# Nanobody variants against the enamine deaminase RidA

The target was the enamine deaminase RidA from Betaproteobacteria: MKNVRITVYNHYVRVDQPKSLIFVSGQLARDDDGKMVGVGSMLEQTRQCLRNIEKSLVAAGASLSDVVWTTVYTVDMREFKQIVAAREEFFKDNLPTSTMVEVNHLSEPGLLVEIQAVAAI

The starting nanobody, numbered sequentially along its chain, was: QLQLVESGGGLVQAGGSLRLSCTASGSIFWAGWFRQGPGKEREFVAYITWNGFRTYYADSVKGRFTISRDNAKNTLYLQMNSLKSEDTAVYYCAAEDLSGDDDYVWGKGTRVTVSS

This is the structural model for those sequences.
Amino acid sequence: MKNVRITVYNHYVRVDQPKSLIFVSGQLARDDDGKMVGVGSMLEQTRQCLRNIEKSLVAAGASLSDVVWTTVYTVDMREFKQIVAAREEFFKDNLPTSTMVEVNHLSEPGLLVEIQAVAAI
Amino acid sequence: QLQLVESGGGLVQAGGSLRLSCTASGSIFWAGWFRQGPGKEREFVAYITWNGFRTYYADSVKGRFTISRDNAKNTLYLQMNSLKSEDTAVYYCAAEDLSGDDDYVWGKGTRVTVSS
């Protein structure tokens, strides 16, 4: 039986002569007050990282559909399905390229995931 | 372990419609429907991603079957329209546990018989 797995990233994204590149610093599961959100939940922490990326992009005059490259750092690759699920909620038609890797620690105990993004407009 | 229970199978006339349901004991990630006709191997029917944005269908059912899901109810659906005799099969739900290992979990199946 064939495992039908639909990818949630593009193998490549080509950008010809962009007017601007927007580099979004790694986002963590923190709200606007710097407090951790989604303690114990990879799904909710990934959602918060993506909300924070979207906020930064809007402030820079862009949107999630402009993202061409993401890098995902997680402390627990066993929960990758929750990371993918959150990404499906935010990236729909214009999928970025992506790398996901496991790291020993993020900047504060309890943080599970960090996402860095680059957008082009 | 995630458990899946299919329902909604039965006898239906060719050209008719039937809706299958698959209720899971917990959250499901990606999931789909498969079927096994008399004397045949199990074959892929339809597949759906976590948010339902992406769906995939076998060529034999495209335009006639629609897969959908309700994550709040941990339930997967298959709407089958314009049924043909070759759709006669035992239909199986298969899903990945959102919180578990990569292994697919299978239901026990529900029988669909399409009469001419």

All structures and outcomes here were predicted rather than measured, and real binding may differ.

## Around the target's Lys81 and Glu88

Let us begin with Trp30Tyr, which made the nanobody a poorer predicted binder than the starting design. The tryptophan had rested against the target's Ile6 while hydrogen bonding to its Glu88, linking a loop to a helix. With tyrosine, the nanobody could not be placed reliably. A single ring may have been unable to serve both partners, and tryptophan stayed.

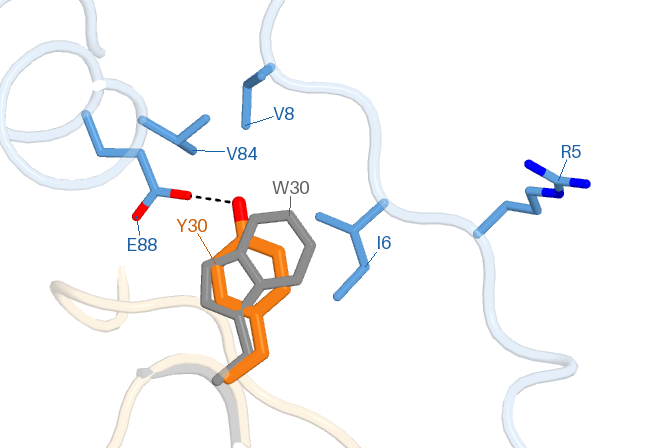
Trp30Tyr beside target Ile6 and Glu88, with the old side chain in gray, the new one in orange and target residues in blue. In every panel, a dashed line is a polar contact in that particular model; the text follows the consensus of the predictions, so the two can differ.

With Leu98His, predicted binding was greatly reduced. The leucine had lain against the target's Lys81 and Gln82, whose polar tips sit on hydrocarbon stems. The variant gave no dependable binding arrangement, so we can only infer that a flat, polar ring suited those stems less well. Leucine was kept.

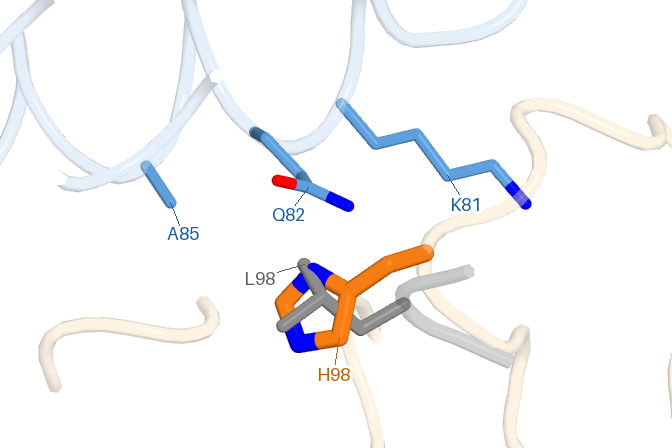
Leu98His, laid onto the earlier design's pose, with target Lys81, Gln82 and Ala85.

Phe29Tyr was far inferior to the starting design by the score. The phenylalanine had nestled against Lys81, Val84 and Ala85 on the target's helix, whereas the variant's placement was uncertain. Tyrosine adds only a hydroxyl, but burying one without a partner is costly, which may have been the trouble on this largely nonpolar patch. The edit was dropped.

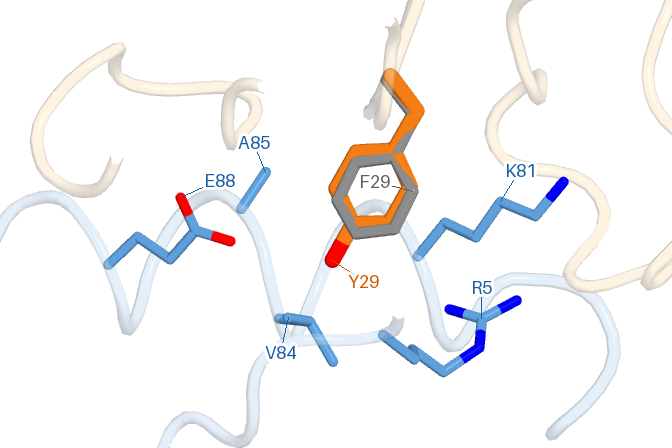
Phe29Tyr, superimposed on the earlier design's pose, with target Lys81, Val84 and Ala85.

The modelled interaction got weaker with Asp102Tyr, leaving the starting design as the running best. The aspartate had formed a salt bridge with the target's Lys81, which neutral tyrosine cannot do. Either the lost charge or the added bulk could have mattered, and no trustworthy pose emerged to tell them apart.

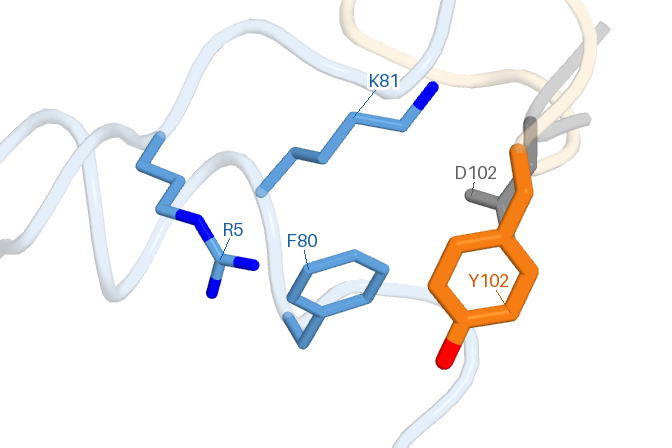
Asp102Tyr with target Arg5, Phe80 and Lys81.

Ser99Tyr improved predicted binding and became the running best. Serine had only grazed the target's Gln82, while the tyrosine settled against it, probably helped by the broad face of its ring. Notice that the salt bridge from the nanobody's Asp102 to target Lys81 disappeared here, so that pairing was evidently dispensable in this setting.

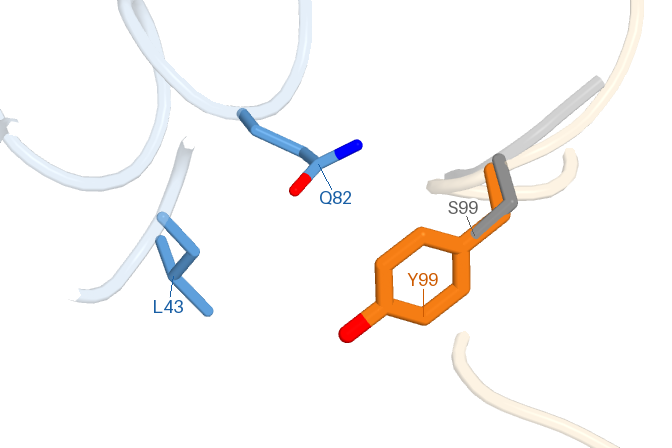
Ser99Tyr with target Leu43 and Gln82.

## The target's glutamate pair and N-terminus

Thr49Asn left predicted binding essentially unchanged and was not carried forward. In the running best, the threonine touched target Ile6 and hydrogen bonded to target Glu88. Asparagine also bonded to that glutamate and leaned on it instead of on Ile6, while the nanobody's Asn51 lost its backbone bond to Glu88. These shifts seem to have roughly balanced.

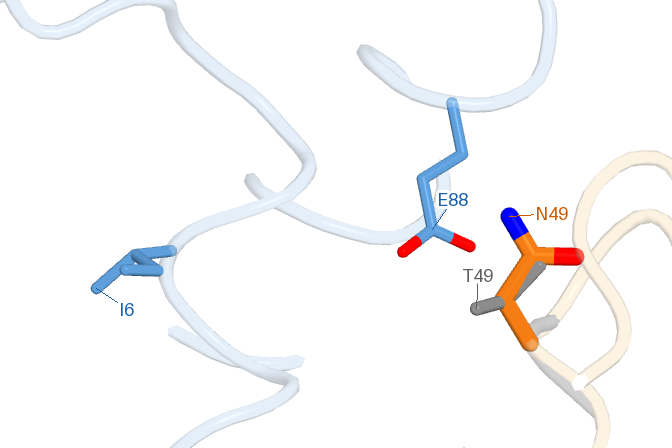
Thr49Asn with target Ile6 and Glu88.

Next door, Trp50His gave a poorer predicted binder and was set aside. Histidine preserved the contact with target Ala85 and the backbone hydrogen bond to target Glu88, but lost tryptophan's hydrogen bond to target Glu89. A new backbone bond from the nanobody's Leu98 to target Gln82 did not make up the difference. Perhaps the small, polar ring covered too little of the helix.

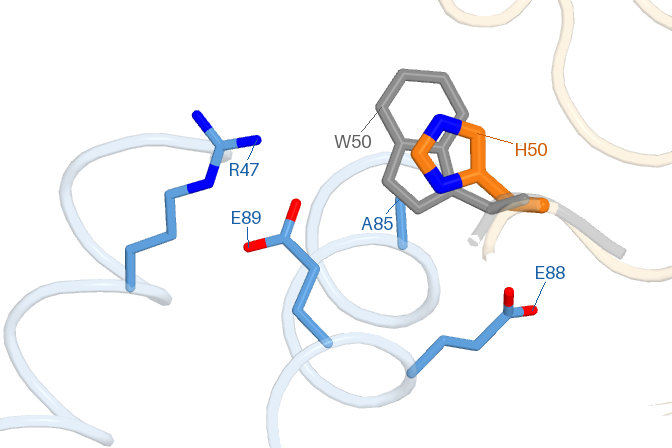
Trp50His with target Ala85, Glu88 and Glu89.

At the same position, Trp50Tyr was superior by the score and joined Ser99Tyr in the running best. Tyrosine likewise kept the contacts with target Ala85 and Glu88 and gave up the hydrogen bond to Glu89. Unlike histidine, however, it lay against Glu89. This suggests that a well-fitted ring over that glutamate mattered more than a hydrogen bond to it.

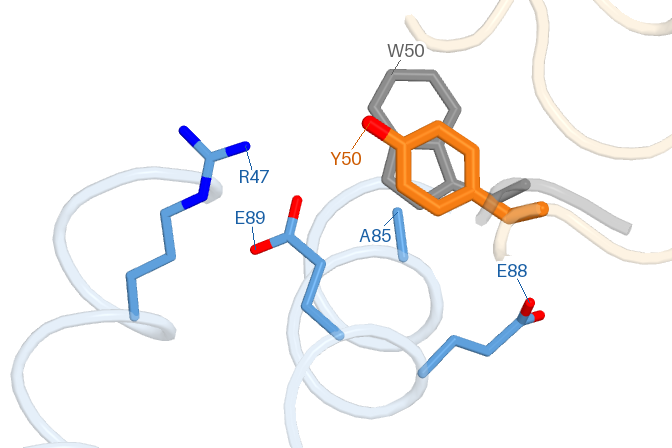
Trp50Tyr with target Ala85, Glu88 and Glu89.

Tyr104Asp made no appreciable difference to the modelled interaction. The tyrosine had no consistent partner on the target, and aspartate formed a hydrogen bond to the backbone of target Met1. Chain ends tend to be mobile and exposed to water, so a bond there may have been worth little. Tyrosine remained.

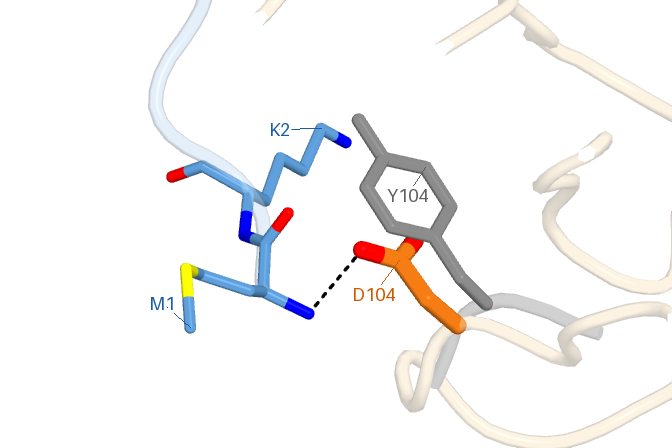
Tyr104Asp with target Met1 and Lys2.

Tyr50Phe came out about level with the running best by the score, so tyrosine was retained. Phenylalanine reproduced both the packing against target Ala85 and Glu89 and the backbone bond to target Glu88. Because this edit removed only the hydroxyl, it points to the six-membered ring as the useful part of the side chain.

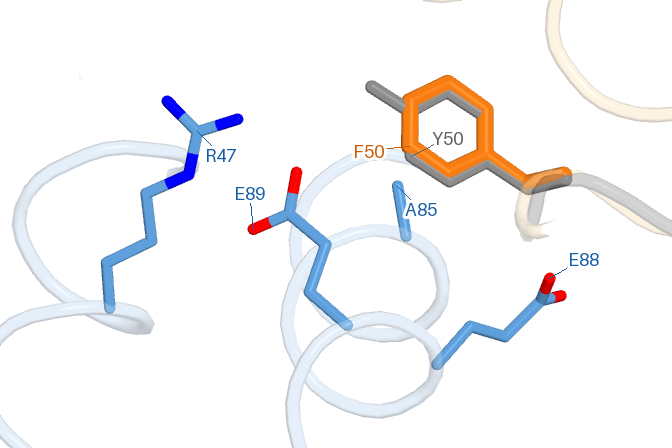
Tyr50Phe with target Ala85, Glu88 and Glu89.

With Asn51Thr, the modelled interaction got stronger, and the edit was carried forward. Both residues touched target Glu88 and bonded to it through their own backbone. Threonine exchanged asparagine's hydrogen bond to that glutamate's backbone for one to its side chain, and added contact with target Glu89. Its compact, branched shape may have fitted the end of the helix more closely.

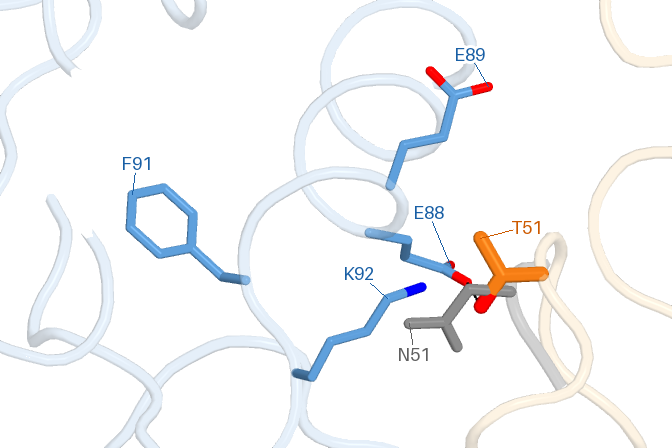
Asn51Thr with target Glu88, Glu89, Phe91 and Lys92.

Tyr47Ile was neither a better nor a poorer predicted binder, and was not adopted. The tyrosine at this stage touched target Ile6, whereas isoleucine reached the target's Met1, Val4 and Ile6. Meanwhile, the nanobody's Thr49 lost its own contact with Ile6. This hydrophobic stretch appeared to accept either an aromatic or an aliphatic partner.

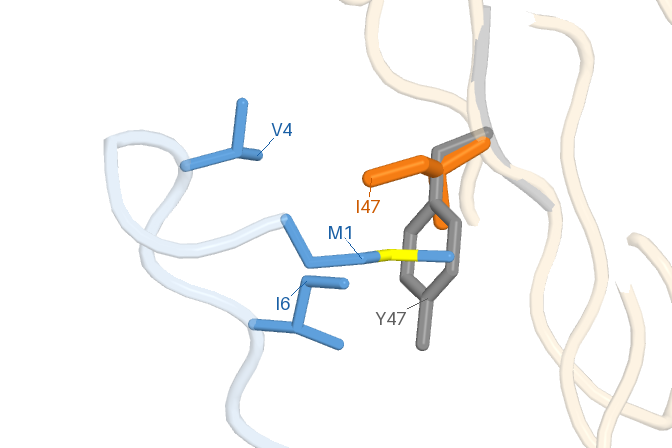
Tyr47Ile with target Met1, Val4 and Ile6.

Tyr104Asp then came up again, now on the nanobody carrying Thr51, and predicted binding was still about unchanged. This time aspartate simply rested against target Met1, where tyrosine had made no lasting contact. Neither way of touching the target's first residue brought a clear benefit, and the running best stood.

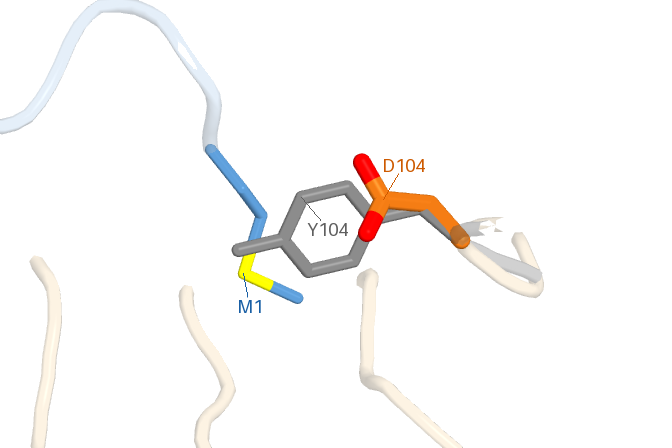
Tyr104Asp with target Met1.

## The nanobody's CDR3 loop

Gly100Gln roughly matched the running best by the score and was left behind. The hydrogen bond to target Lys81 survived, as it came from the residue's backbone. Elsewhere, the nanobody's Glu96 gained a salt bridge and its Asp102 a backbone bond to that lysine, and its Asp101 met target Arg78. The contacts do not explain why these additions brought no gain.

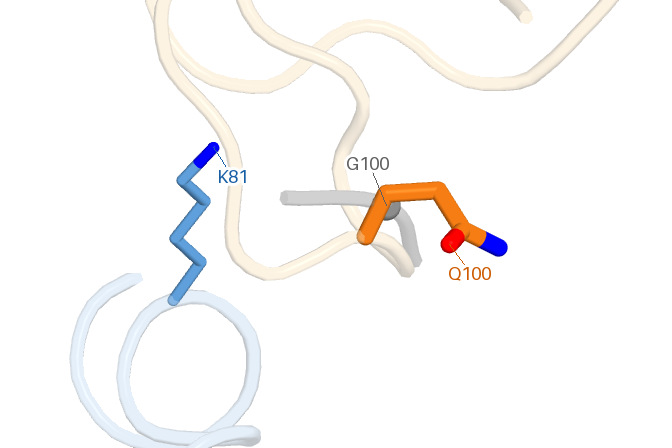
Gly100Gln with target Lys81.

After Tyr104Leu, the modelled interaction was about as strong as before. Neither side chain engaged the target consistently, although the nanobody's Asp102 picked up a contact with target Phe80. Aromatic, acidic and aliphatic residues had now fared alike at position 104, as we might expect at the rim of an interface. Tyrosine stayed.

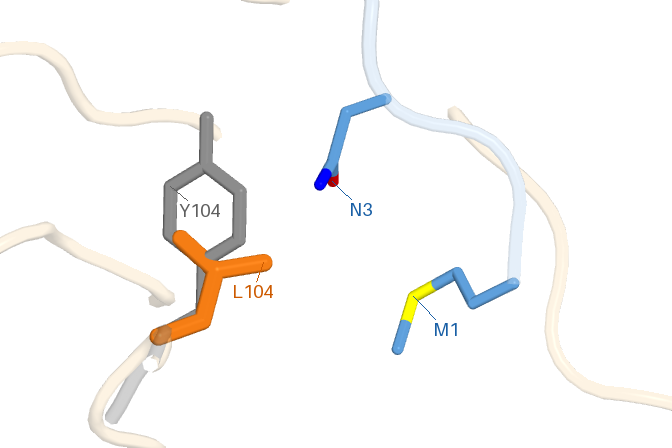
Tyr104Leu with target Met1 and Asn3.

Leu98Gln produced a much poorer predicted binder and was discarded. Glutamine only brushed the target's Lys81 and Gln82, where leucine had sat snugly. The nanobody's Glu96 left Lys81 for a salt bridge with target Arg5, which the nanobody's Trp30 also came to touch, suggesting a shifted interface. Taken with histidine, this argues that position 98 needed a nonpolar side chain.

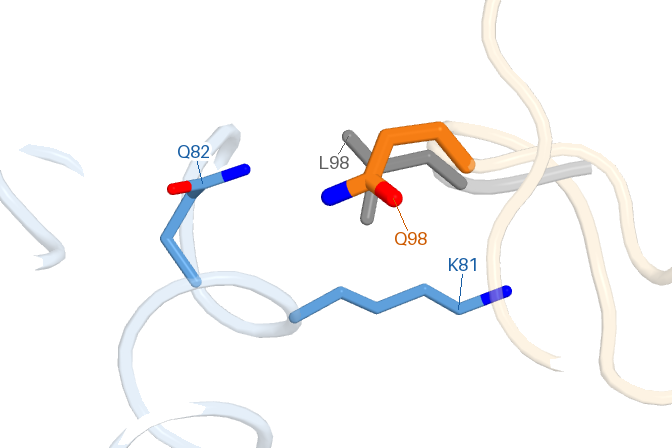
Leu98Gln, with the old binder laid onto the new pose, beside target Lys81 and Gln82.

## Along the target's Ile6 and Thr7

Predicted binding was improved by Thr49Gly, which entered the running best. Glycine kept little of threonine's contact with target Ile6 and Glu88. The nanobody's Thr51 also lost its hydrogen bonds to Glu88, and its Trp30 parted from target Val8. In return, the nanobody's Arg54 and Tyr56 bonded to the backbone of target Thr7, and its Arg42 reached target Met1. Removing the side chain may have let the neighbours settle against this loop in a way that neither threonine nor asparagine allowed.

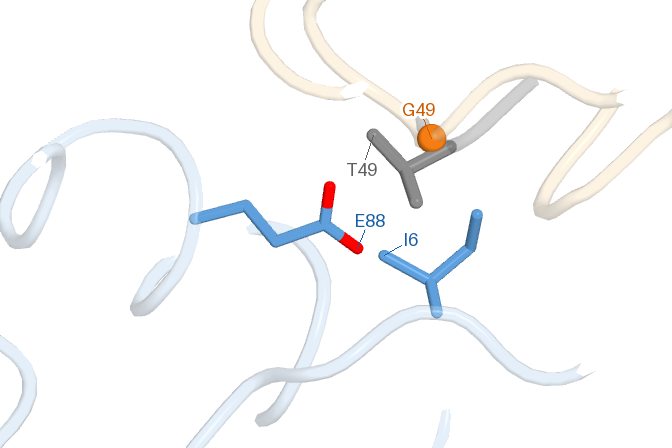
Thr49Gly with target Ile6 and Glu88.

Tyr56Glu left predicted binding much the same and was not kept. The tyrosine had covered target Ile6 and hydrogen bonded to both the backbone and the side chain of target Thr7. Glutamate hardly reached the target's Arg5 and Ile6, and the nanobody's Arg42 and Trp106 both let go of target Met1. Why so much lost contact cost so little was not apparent.

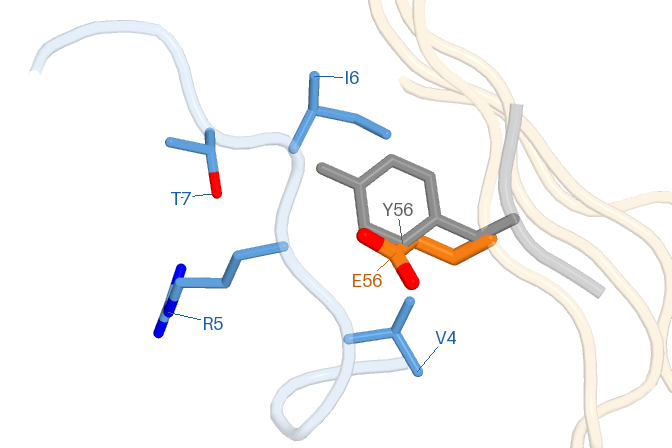
Tyr56Glu with target Val4, Arg5, Ile6 and Thr7.

## The interface as a whole

The best design overall carried Thr49Gly+Trp50Tyr+Asn51Thr+Ser99Tyr. It was a far better predicted binder than the start, and its interface was modelled with confidence.

Its sequence was: QLQLVESGGGLVQAGGSLRLSCTASGSIFWAGWFRQGPGKEREFVAYIGYTGFRTYYADSVKGRFTISRDNAKNTLYLQMNSLKSEDTAVYYCAAEDLYGDDDYVWGKGTRVTVSS

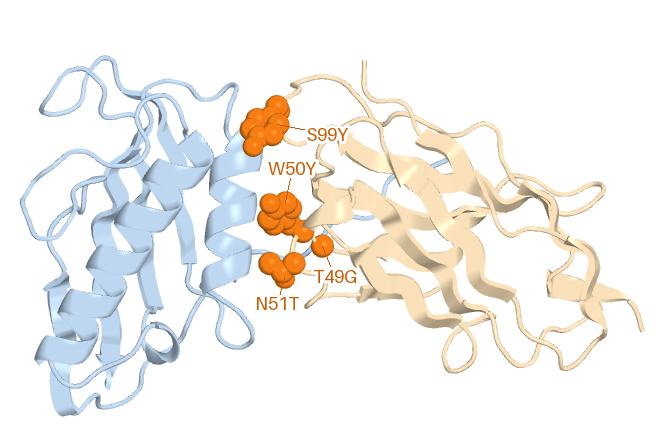
The whole final complex, with the target in pale blue, the nanobody in pale orange and the side chains that differ from the start as orange spheres.

So what did this target want from a binder? Above all, the predictions favored nonpolar and aromatic packing along its helix from Lys81 to Glu89, despite the charges on that surface. The nanobody's Phe29 covered target Lys81, Val84 and Ala85, its Leu98 lay across target Lys81 and Gln82, and its Tyr99 added a ring against that glutamine. Its Trp30 tied target Glu88 to Ile6, while its Glu96 and nearby backbone groups supplied polar partners for target Lys81.

Near the target's glutamate pair, the predictions favored tyrosine or phenylalanine at nanobody position 50, threonine at 51 and, with Tyr50 and Thr51 in place, glycine at 49. Nanobody positions 47, 56, 100 and 104 tolerated the replacements tried, and extra contacts alone were a poor guide to improvement.

The edits to avoid, by these predictions, were chiefly those that added polarity at the nanobody's hydrophobic anchors: a hydroxyl on Phe29, or histidine or glutamine in place of Leu98. Tyrosine at 30 or 102 and histidine at 50 were also disfavored, though less severely.